A cysteine in a loop, a few residues along from an aspartate, sits at the heart of this site on a bacterial DUF3791 domain-containing protein. The binder is an antibody Fv, numbered sequentially along each chain. Every structure here is predicted, and every binding outcome is inferred from those predictions, not measured.

Target: MNANPILLQKKYARVIEAFAQKAGLTLDNALDYFYHSEVYRLVREGVSDMHCMSDAYLADELMEEYQNG

Starting design: VH: QVQLQQSGPELVRPGASVKISCKASGYDLTDDAVNWVKQRPGQGLEWIGWINEGLGLIKYNEKFKGKATLTVDKSSSTAFMQLSSLTSEDSAVYFCATYKTASLAYWGQGTTVTVSS VL: DIVMTQAAFSNPVTLGTSASISCRSSKSFSSSLSDRFFYWYLQRPGQSPQLLIYRASERASGVPDRFSGSGSGTDFALRISRVEAEDVGVYYCGQGLISPYTFGTGTKLELK

Modelled complex:
Amino acid sequence: MNANPILLQKKYARVIEAFAQKAGLTLDNALDYFYHSEVYRLVREGVSDMHCMSDAYLADELMEEYQNG
Amino acid sequence: QVQLQQSGPELVRPGASVKISCKASGYDLTDDAVNWVKQRPGQGLEWIGWINEGLGLIKYNEKFKGKATLTVDKSSSTAFMQLSSLTSEDSAVYFCATYKTASLAYWGQGTTVTVSS
Amino acid sequence: DIVMTQAAFSNPVTLGTSASISCRSSKSFSSSLSDRFFYWYLQRPGQSPQLLIYRASERASGVPDRFSGSGSGTDFALRISRVEAEDVGVYYCGQGLISPYTFGTGTKLELK
């Protein structure tokens, strides 16, 4: 992954915050869920260039995983 | 409402370069990658590459490396594609497209490039 | 590269009847997450491509429920029930799973 690490950290923080609001979770619980999720694994591994998708898209994918998992 | 407005048709000579613009309104170009797609007459769709200005990333279809150069000007909300060393094979309609829900839901109207000798 | 193969023409259809358009991928979409990067587009004459289906089976916003997508692995289909005049055009499948992203060869839907 060639992205600036600081920009990626800021992106993940925004995604986690959006997910927390959607799911009604604390930020700590949303953070823990995100970093153990399939969504994060796919983003980390660069599958389908998911790391370049919008914050809103990633938060929605994470919410869908949360509701079905 | 999201709109992608592309620059007008281009008639150019072999060996020249052309720069096509794609202006976004109702959409933040730094949120997602902007994709570019080529369509030759009577042929299908061919992915050129994408640029994500917000992350500082560009990815090209290997076939178009050295042919296409992708940039974004954040201040004008405009994505650009420059095509270099034009030949008749570059005569096509070129689209910009970007994402809703990880799918290319928003498309520009297309820009026709005609390379004539 | 993943090659997406479609027949160049559908059988001509009568208004109000159903049509089916097939797409075969040269590589299997063998996990449920892989299906997420399979798409269908319609390009009407003189227009840009319009997204119809994403995630192999999900209708895009504003797309009528007479369009449905199905399939997995290497074989995917788009079904159009009660074909209307506005459905005329070229239908492309597309994949965003493996770079370079590729589109199908296109299937032209024609009315009798």
């Amino acid at each position: 992954m060639n992205a600036n690490p600081i920009l990626l950290q800021k992106k993940y923080a925004r995604v986690i915050e959006a997910f927390a609001q959607k799911a009604g979770l604390t930020l700590d619980n949303a953070l823990d869920y995100f970093y153990h999720s399939e969504v994060y694994r796919l983003v980390r591994e660069g599958v389908s260039d998911m790391h370049c998708m919008s914050d809103a898209y990633l938060a929605d994918e994470l919410m869908e995983e949360y509701q079905n998992g | 409402q999201v709109q992608l407005q592309q620059s007008g048709p281009e008639l150019v000579r072999p060996g020249a370069s052309v720069k096509i613009s794609c202006k976004a309104s109702g959409y933040d170009l730094t949120d997602d990658a902007v994709n570019w797609v080529k369509q030759r007459p009577g042929q299908g769709l061919e992915w050129i590459g994408w640029i994500n200005e917000g992350l500082g990333l560009i990815k090209y279809n290997e076939k178009f490396k050295g042919k296409a150069t992708l940039t974004v000007d954040k201040s004008s909300s405009t994505a650009f594609m420059q095509l270099s060393s034009l030949t008749s094979e570059d005569s096509a309609v070129y689209f910009c497209a970007t994402y809703k829900t990880a799918s290319l839901a928003y498309w520009g109207q297309g820009t026709t490039v005609t390379v004539s000798s | 590269d993943i090659v997406m193969t479609q027949a160049a023409f559908s059988n001509p259809v009568t208004l109000g009847t159903s049509a089916s358009i097939s797409c075969r991928s040269s590589k299997s979409f063998s996990s449920s997450l892989s299906d997420r990067f399979f798409y269908w587009y319609l390009q009407r004459p003189g227009q840009s491509p319009q997204l119809l289906i994403y995630r192999a089976s999900e209708r895009a916003s504003g797309v009528p429920d007479r369009f449905s997508g199905s399939g997995s692995g290497t074989d995917f289909a788009l079904r159009i029930s009660r074909v209307e005049a506005e459905d005329v055009g070229v239908y492309y499948c597309g994949q965003g799973l493996i770079s370079p992203y590729t589109f199908g060869t296109g299937t032209k839907l024609e009315l009798k």

At the start, heavy-chain Trp50 and Asn52 lie against target Cys52, and heavy-chain Lys59 forms a salt bridge with target Asp49. Each trial is compared with the parent sequence, the best design so far.

## Trial 1

Q: What follows from changing heavy-chain leucine 57 to aspartate in CDR-H2?

A: By the model, the design is much more likely to bind, and it becomes the parent sequence. Leucine only rests against target Asn2 and Ala3, whereas aspartate also hydrogen-bonds to their backbone and to target His51. A short carboxylate probably suits the exposed backbone amides near the target's N-terminus. Heavy-chain Ala33 and Leu55 gain backbone hydrogen bonds too.

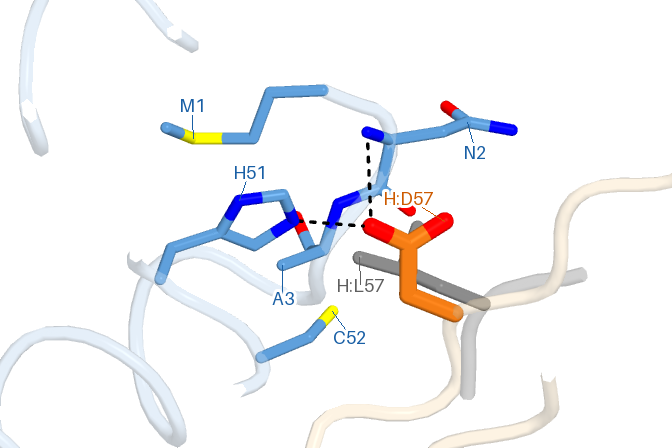
Heavy-chain leucine 57 (gray) to aspartate (orange), with target Asn2, Ala3 and His51 (blue). Each close-up shows one of several predicted models, with close polar atoms joined by dashes; the text counts only contacts that most of the models share.

## Trial 2

Q: What about heavy-chain aspartate 32 to histidine and tryptophan 50 to methionine, with light-chain phenylalanine 37 to methionine?

A: Predicted binding becomes far less likely. Heavy-chain Met50 lacks tryptophan's hydrogen bond to target Asp49 and its contact with His51, and heavy-chain Asp57 loses its bonds to the target backbone. These losses may outweigh the histidine's new hydrogen bonds to target Ser54.

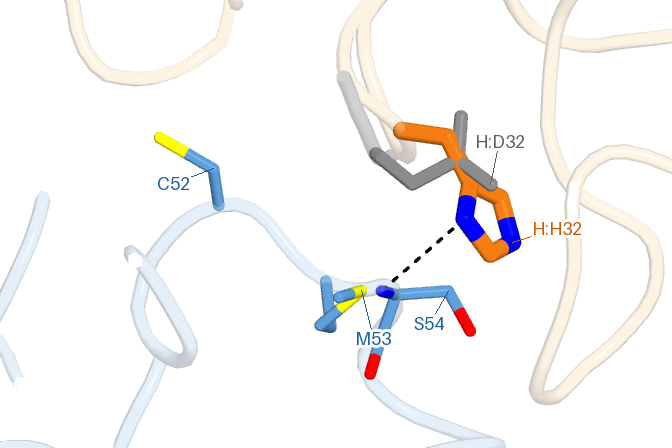
Heavy-chain aspartate 32 to histidine, near target Met53 and Ser54.

## Trial 3

Q: How does heavy-chain leucine 55 to tryptophan fare in CDR-H2?

A: The model finds it much less likely to bind. Leucine nestles among target Ala3, Leu7, Leu8, Lys11, His51 and Cys52. Tryptophan may be too bulky for this pocket, though the variant cannot be placed reliably.

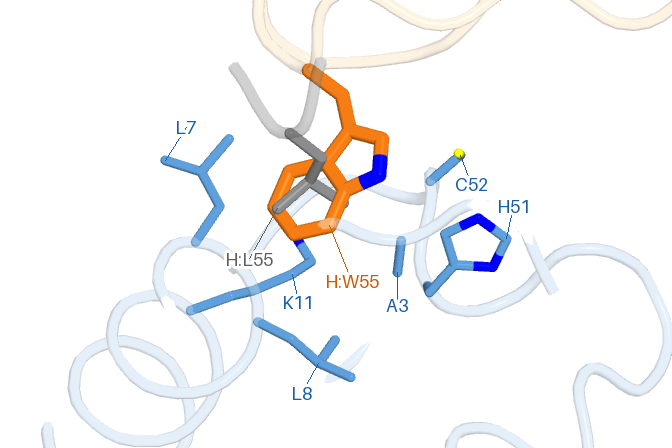
Heavy-chain leucine 55 to tryptophan, with target Leu7, Leu8 and Lys11.

## Trial 4

Q: What comes of heavy-chain alanine 33 to tryptophan and tryptophan 50 to arginine, plus light-chain phenylalanine 37 to alanine?

A: Binding is far less likely, by the model. No dependable structure emerges. Crowding at target Cys52, or losing the rings against target Asp49 and Met50, could be responsible.

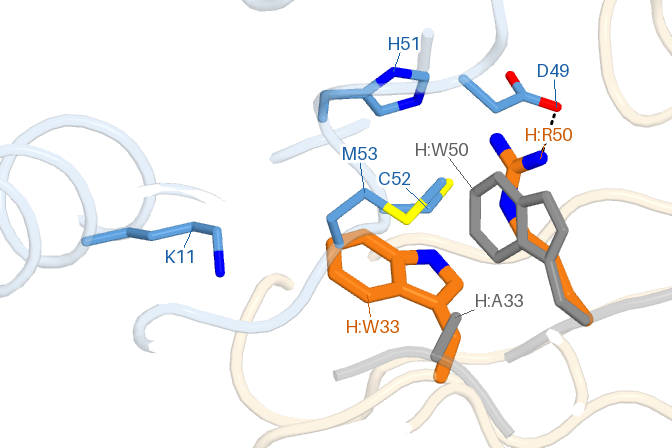
Heavy-chain tryptophan 50 to arginine and alanine 33 to tryptophan, with target Asp49 and Cys52.

## Trial 5

Q: And heavy-chain aspartate 32 to serine, aspartate 57 to asparagine and threonine 101 to proline?

A: This variant is predicted to be less likely to bind. Heavy-chain Asn57 still hydrogen-bonds to target Asn2 and His51, but no longer to the backbone, suggesting that aspartate's charge matters. Heavy-chain Asn52 also loses its bond to target Cys52, so the cause is not isolated.

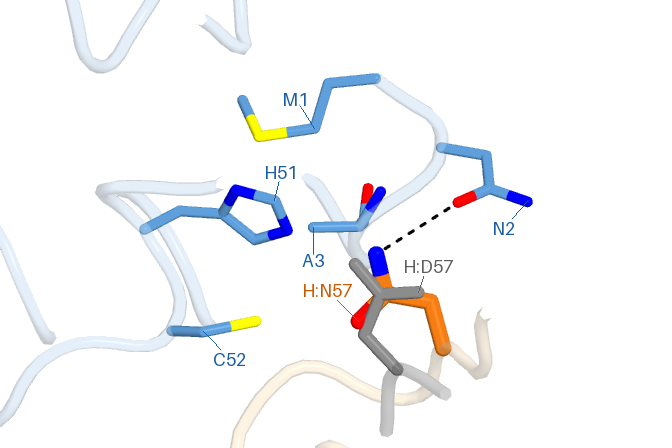
Heavy-chain aspartate 57 to asparagine, beside target Asn2, Ala3 and His51.

## Trial 6

Q: What does heavy-chain aspartate 57 to tyrosine do?

A: It makes binding much less likely in the model. Tyrosine hydrogen-bonds to target Asp49, giving up the bonds to target Asn2, Ala3 and His51. CDR-H1 loses contacts as well, as though the ring shifts the antibody.

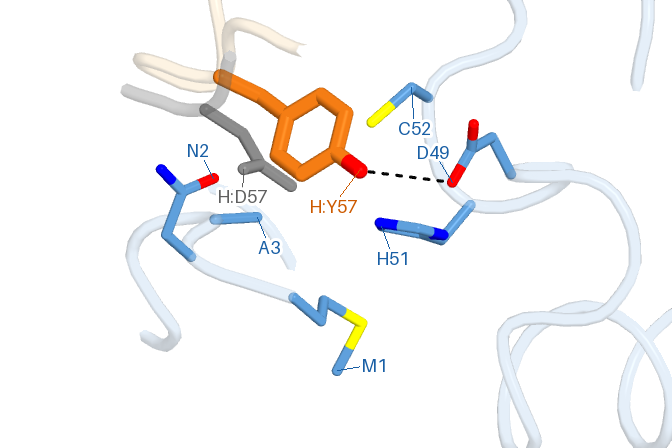
Heavy-chain aspartate 57 to tyrosine, with target Asn2, Asp49 and Cys52.

## Trial 7

Q: What is the effect of heavy-chain leucine 55 to alanine?

A: The computed likelihood of binding falls sharply. Alanine keeps the backbone hydrogen bond with target Asn4 but loses all of leucine's packing. Together with the tryptophan result, this suggests a pocket that needs filling but has limited room.

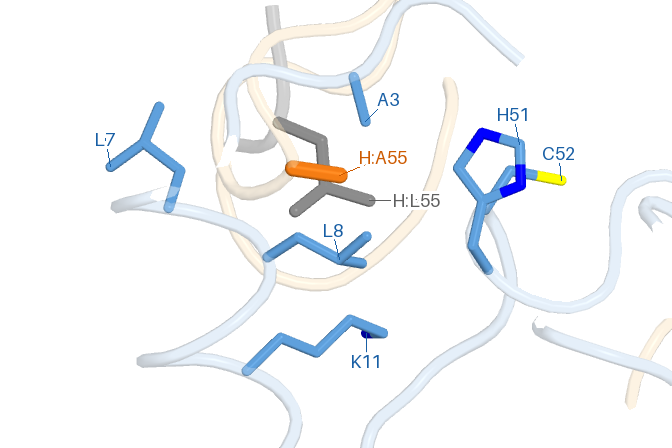
Heavy-chain leucine 55 to alanine, near target Leu7, Leu8 and Lys11.

## Trial 8

Q: How about heavy-chain threonine 101 to histidine in CDR-H3?

A: The model rates it more likely to bind, and the replacement joins the parent sequence. Both residues only graze target Tyr57, so local contacts do not explain the gain. Elsewhere, light-chain Leu97 gains a backbone hydrogen bond with target Ser48.

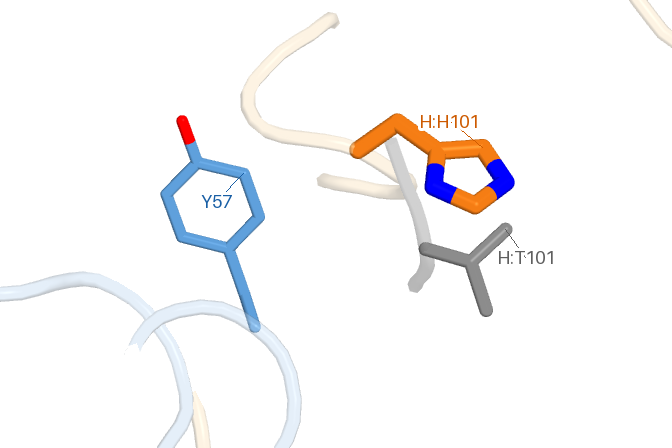
Heavy-chain threonine 101 to histidine near target Tyr57, with the old binder overlaid on the new pose.

## Trial 9

Q: What happens with heavy-chain aspartate 57 to phenylalanine?

A: It is far less likely to bind, by the model. Its placement is uncertain, but phenylalanine's ring cannot supply aspartate's hydrogen bonds to target Asn2, Ala3 and His51.

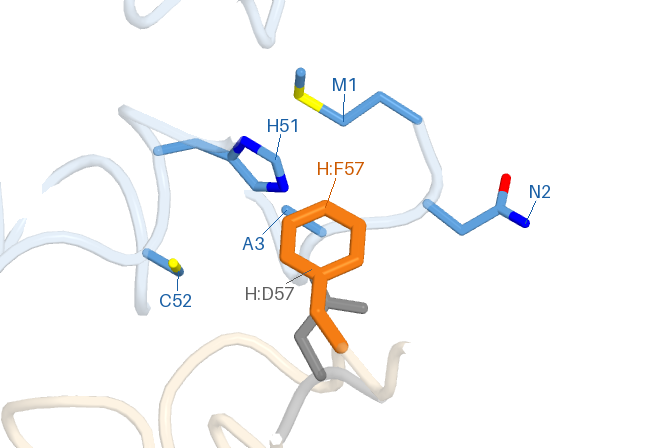
Heavy-chain aspartate 57 to phenylalanine, with target Asn2, Ala3 and His51.

## Trial 10

Q: How do heavy-chain aspartate 32 to glutamate, leucine 55 to tyrosine and glycine 56 to leucine fare together?

A: Modelled binding is much less likely. Heavy-chain Tyr55 gains a hydrogen bond to target Lys11 but loses contact with target Leu8, His51 and Cys52. Poorer pocket filling is plausible, although replacing a flexible glycine could also strain CDR-H2.

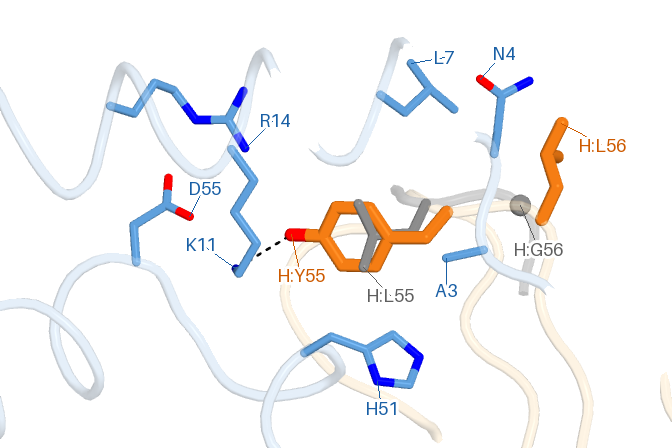
Heavy-chain leucine 55 to tyrosine and glycine 56 to leucine, by target Leu7 and Lys11.

## Trial 11

Q: What of light-chain arginine 36 to methionine in CDR-L1?

A: The design is about as likely to bind, by the model, and the parent sequence stays. The salt bridge to target Glu61 disappears, as does that between light-chain Arg55 and target Glu64. These two pairs apparently contribute little.

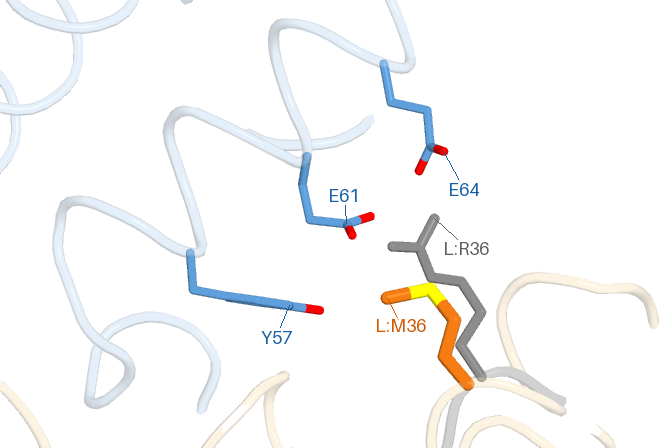
Light-chain arginine 36 to methionine, near target Tyr57, Glu61 and Glu64.

## Trial 12

Q: What results from heavy-chain leucine 55 to arginine and aspartate 57 to serine, with light-chain serine 99 to aspartate?

A: The predicted chance of binding drops steeply. No trustworthy pose is available, but two CDR-H2 positions already known to be sensitive change at once. Light-chain Ser99 has no consistent contact to lose.

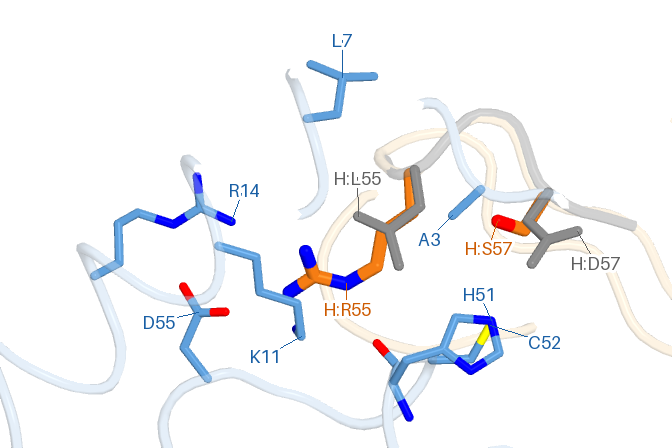
Heavy-chain leucine 55 to arginine and aspartate 57 to serine, overlaid on the earlier pose near target Leu7 and His51.

## Trial 13

Q: And heavy-chain aspartate 31 to asparagine and aspartate 57 to glutamine, with light-chain leucine 33 to isoleucine?

A: The model judges binding far less likely. Heavy-chain Gln57 keeps the bond to target His51 but bonds to the target backbone at Met1 instead of Asn2 and Ala3. A longer, neutral side chain may fit poorly, though the other replacements could contribute.

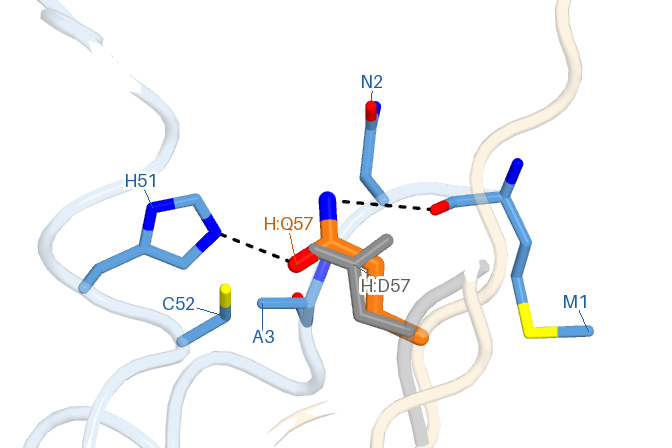
Heavy-chain aspartate 57 to glutamine, with target Met1, Asn2 and His51.

## Trial 14

Q: What about heavy-chain aspartate 32 to glutamine and asparagine 52 to tyrosine, with light-chain aspartate 35 to lysine?

A: Binding is more likely, by the model, and all three enter the parent sequence. Heavy-chain Tyr52 trades a hydrogen bond to the target Cys52 backbone for one to target Lys11, and lies against His51 and Cys52. Heavy-chain Tyr99 gains packing on target Cys52 and Met53.

Fuller coverage of this loop may offset losses such as heavy-chain Asp57's bond to target Ala3. Heavy-chain Gln32 retains only packing on target Ser54, and light-chain Lys35 makes no lasting contact, but no replacement can be credited alone.

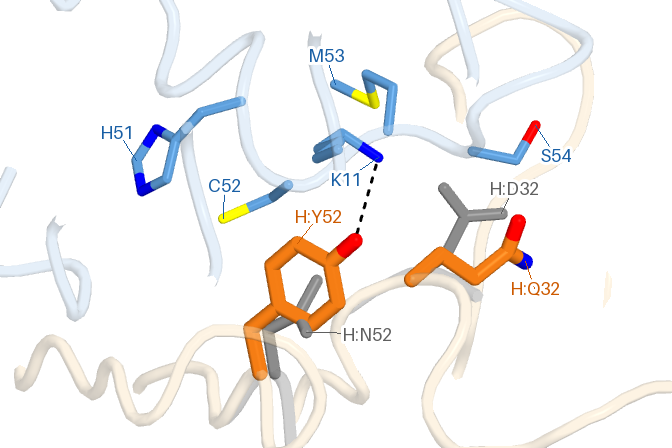
Heavy-chain asparagine 52 to tyrosine and aspartate 32 to glutamine, with target Lys11, Cys52 and Ser54.

## Trial 15

Q: What follows heavy-chain tryptophan 50 to glutamate and tyrosine 99 to phenylalanine, plus light-chain leucine 97 to tyrosine?

A: This combination is much less likely to bind in the model. Heavy-chain Glu50 puts a negative charge beside target Asp49, probably turning a hydrogen bond into repulsion. Heavy-chain Phe99 also loses hold of target Cys52 and Met53.

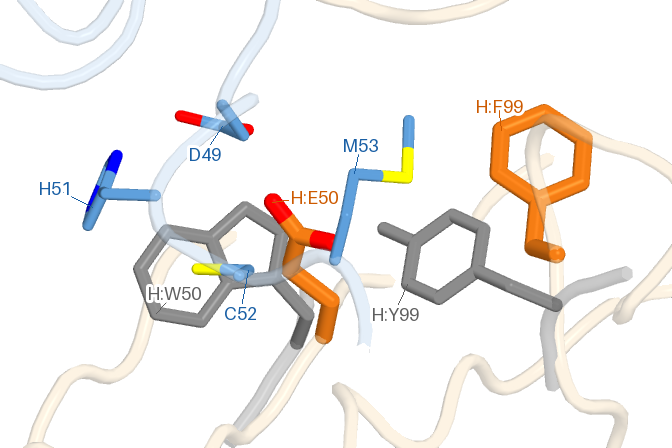
Heavy-chain tryptophan 50 to glutamate and tyrosine 99 to phenylalanine, near target Asp49 and Met53.

## Trial 16

Q: How do heavy-chain aspartate 31 to histidine and glutamine 32 to leucine fare with light-chain glycine 96 to asparagine?

A: They make predicted binding less likely. Heavy-chain His31 gains contacts with target Lys11 and Arg14, but light-chain Asn96 loses glycine's backbone hydrogen bond to target Ser48. A side chain there may hinder CDR-L3's close approach.

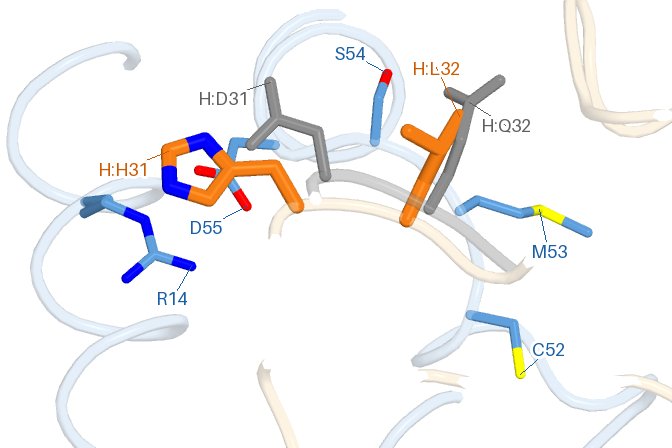
Heavy-chain aspartate 31 to histidine and glutamine 32 to leucine, by target Arg14 and Ser54.

## Trial 17

Q: What comes of heavy-chain tyrosine 99 to phenylalanine, with light-chain leucine 33 to glutamine and phenylalanine 37 to glycine?

A: By the model, the variant is less likely to bind. Glycine removes the ring covering target Ser48 and Met50, while heavy-chain Phe99 keeps target Met53 but loses Cys52. Reduced packing on this loop is a plausible cause.

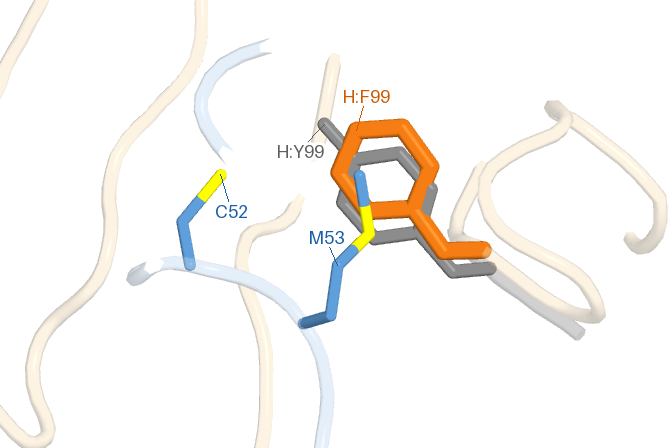
Heavy-chain tyrosine 99 to phenylalanine, with target Cys52 and Met53.

## Trial 18

Q: What does heavy-chain glutamine 32 to tyrosine do in CDR-H1?

A: Binding becomes far less likely, according to the model. Both residues rest against target Ser54, so the contacts leave this unexplained.

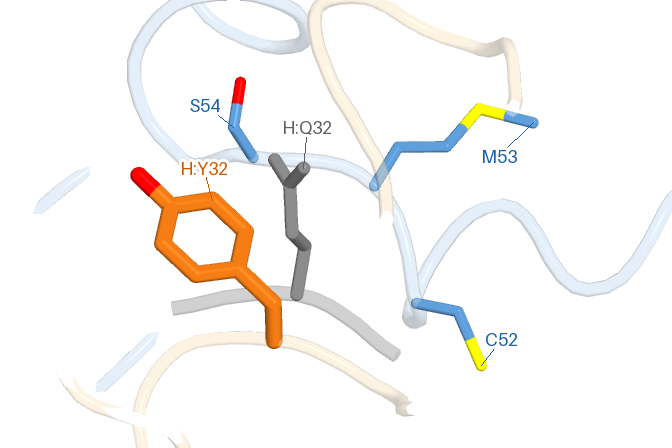
Heavy-chain glutamine 32 to tyrosine, beside target Met53 and Ser54.

## What the target wants

The best design comes from trial 14 and is predicted to be much more likely to bind than the start. It carries heavy-chain Gln32, Tyr52, Asp57 and His101, and light-chain Lys35.

Final design: VH: QVQLQQSGPELVRPGASVKISCKASGYDLTDQAVNWVKQRPGQGLEWIGWIYEGLGDIKYNEKFKGKATLTVDKSSSTAFMQLSSLTSEDSAVYFCATYKHASLAYWGQGTTVTVSS VL: DIVMTQAAFSNPVTLGTSASISCRSSKSFSSSLSKRFFYWYLQRPGQSPQLLIYRASERASGVPDRFSGSGSGTDFALRISRVEAEDVGVYYCGQGLISPYTFGTGTKLELK

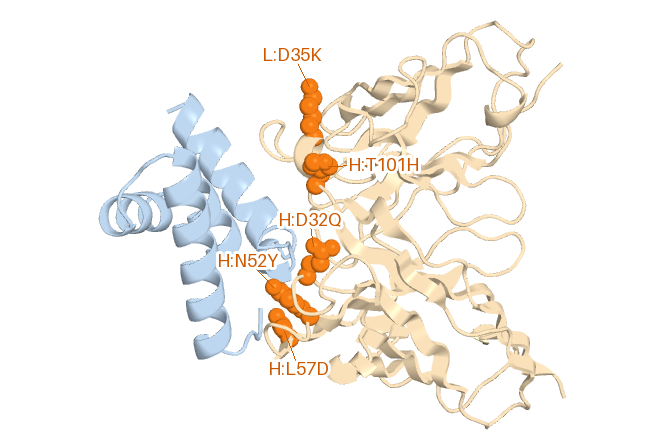
The final complex, with the target pale blue, the binder pale orange and the changed side chains as orange spheres.

The predictions most clearly favor two CDR-H2 residues: a short, acidic heavy-chain Asp57 to bond with the target's N-terminal backbone and His51, and a medium-sized, hydrophobic heavy-chain Leu55 against target Leu7, Leu8 and Lys11.

On evidence from combined replacements, they also favor aromatic cover over the target loop from Ser48 to Met53, supplied by heavy-chain Trp50, Tyr52 and Tyr99 and light-chain Phe37, with a small light-chain Gly96 alongside. Target Asp49 pairs with hydrogen-bond donors and heavy-chain Lys59, whereas light-chain Arg36's salt bridge appears dispensable.

The predictions disfavor aromatic rings at heavy-chain 55 or 57, alanine at heavy-chain 55, tyrosine at heavy-chain 32 and, probably, a negative charge facing target Asp49.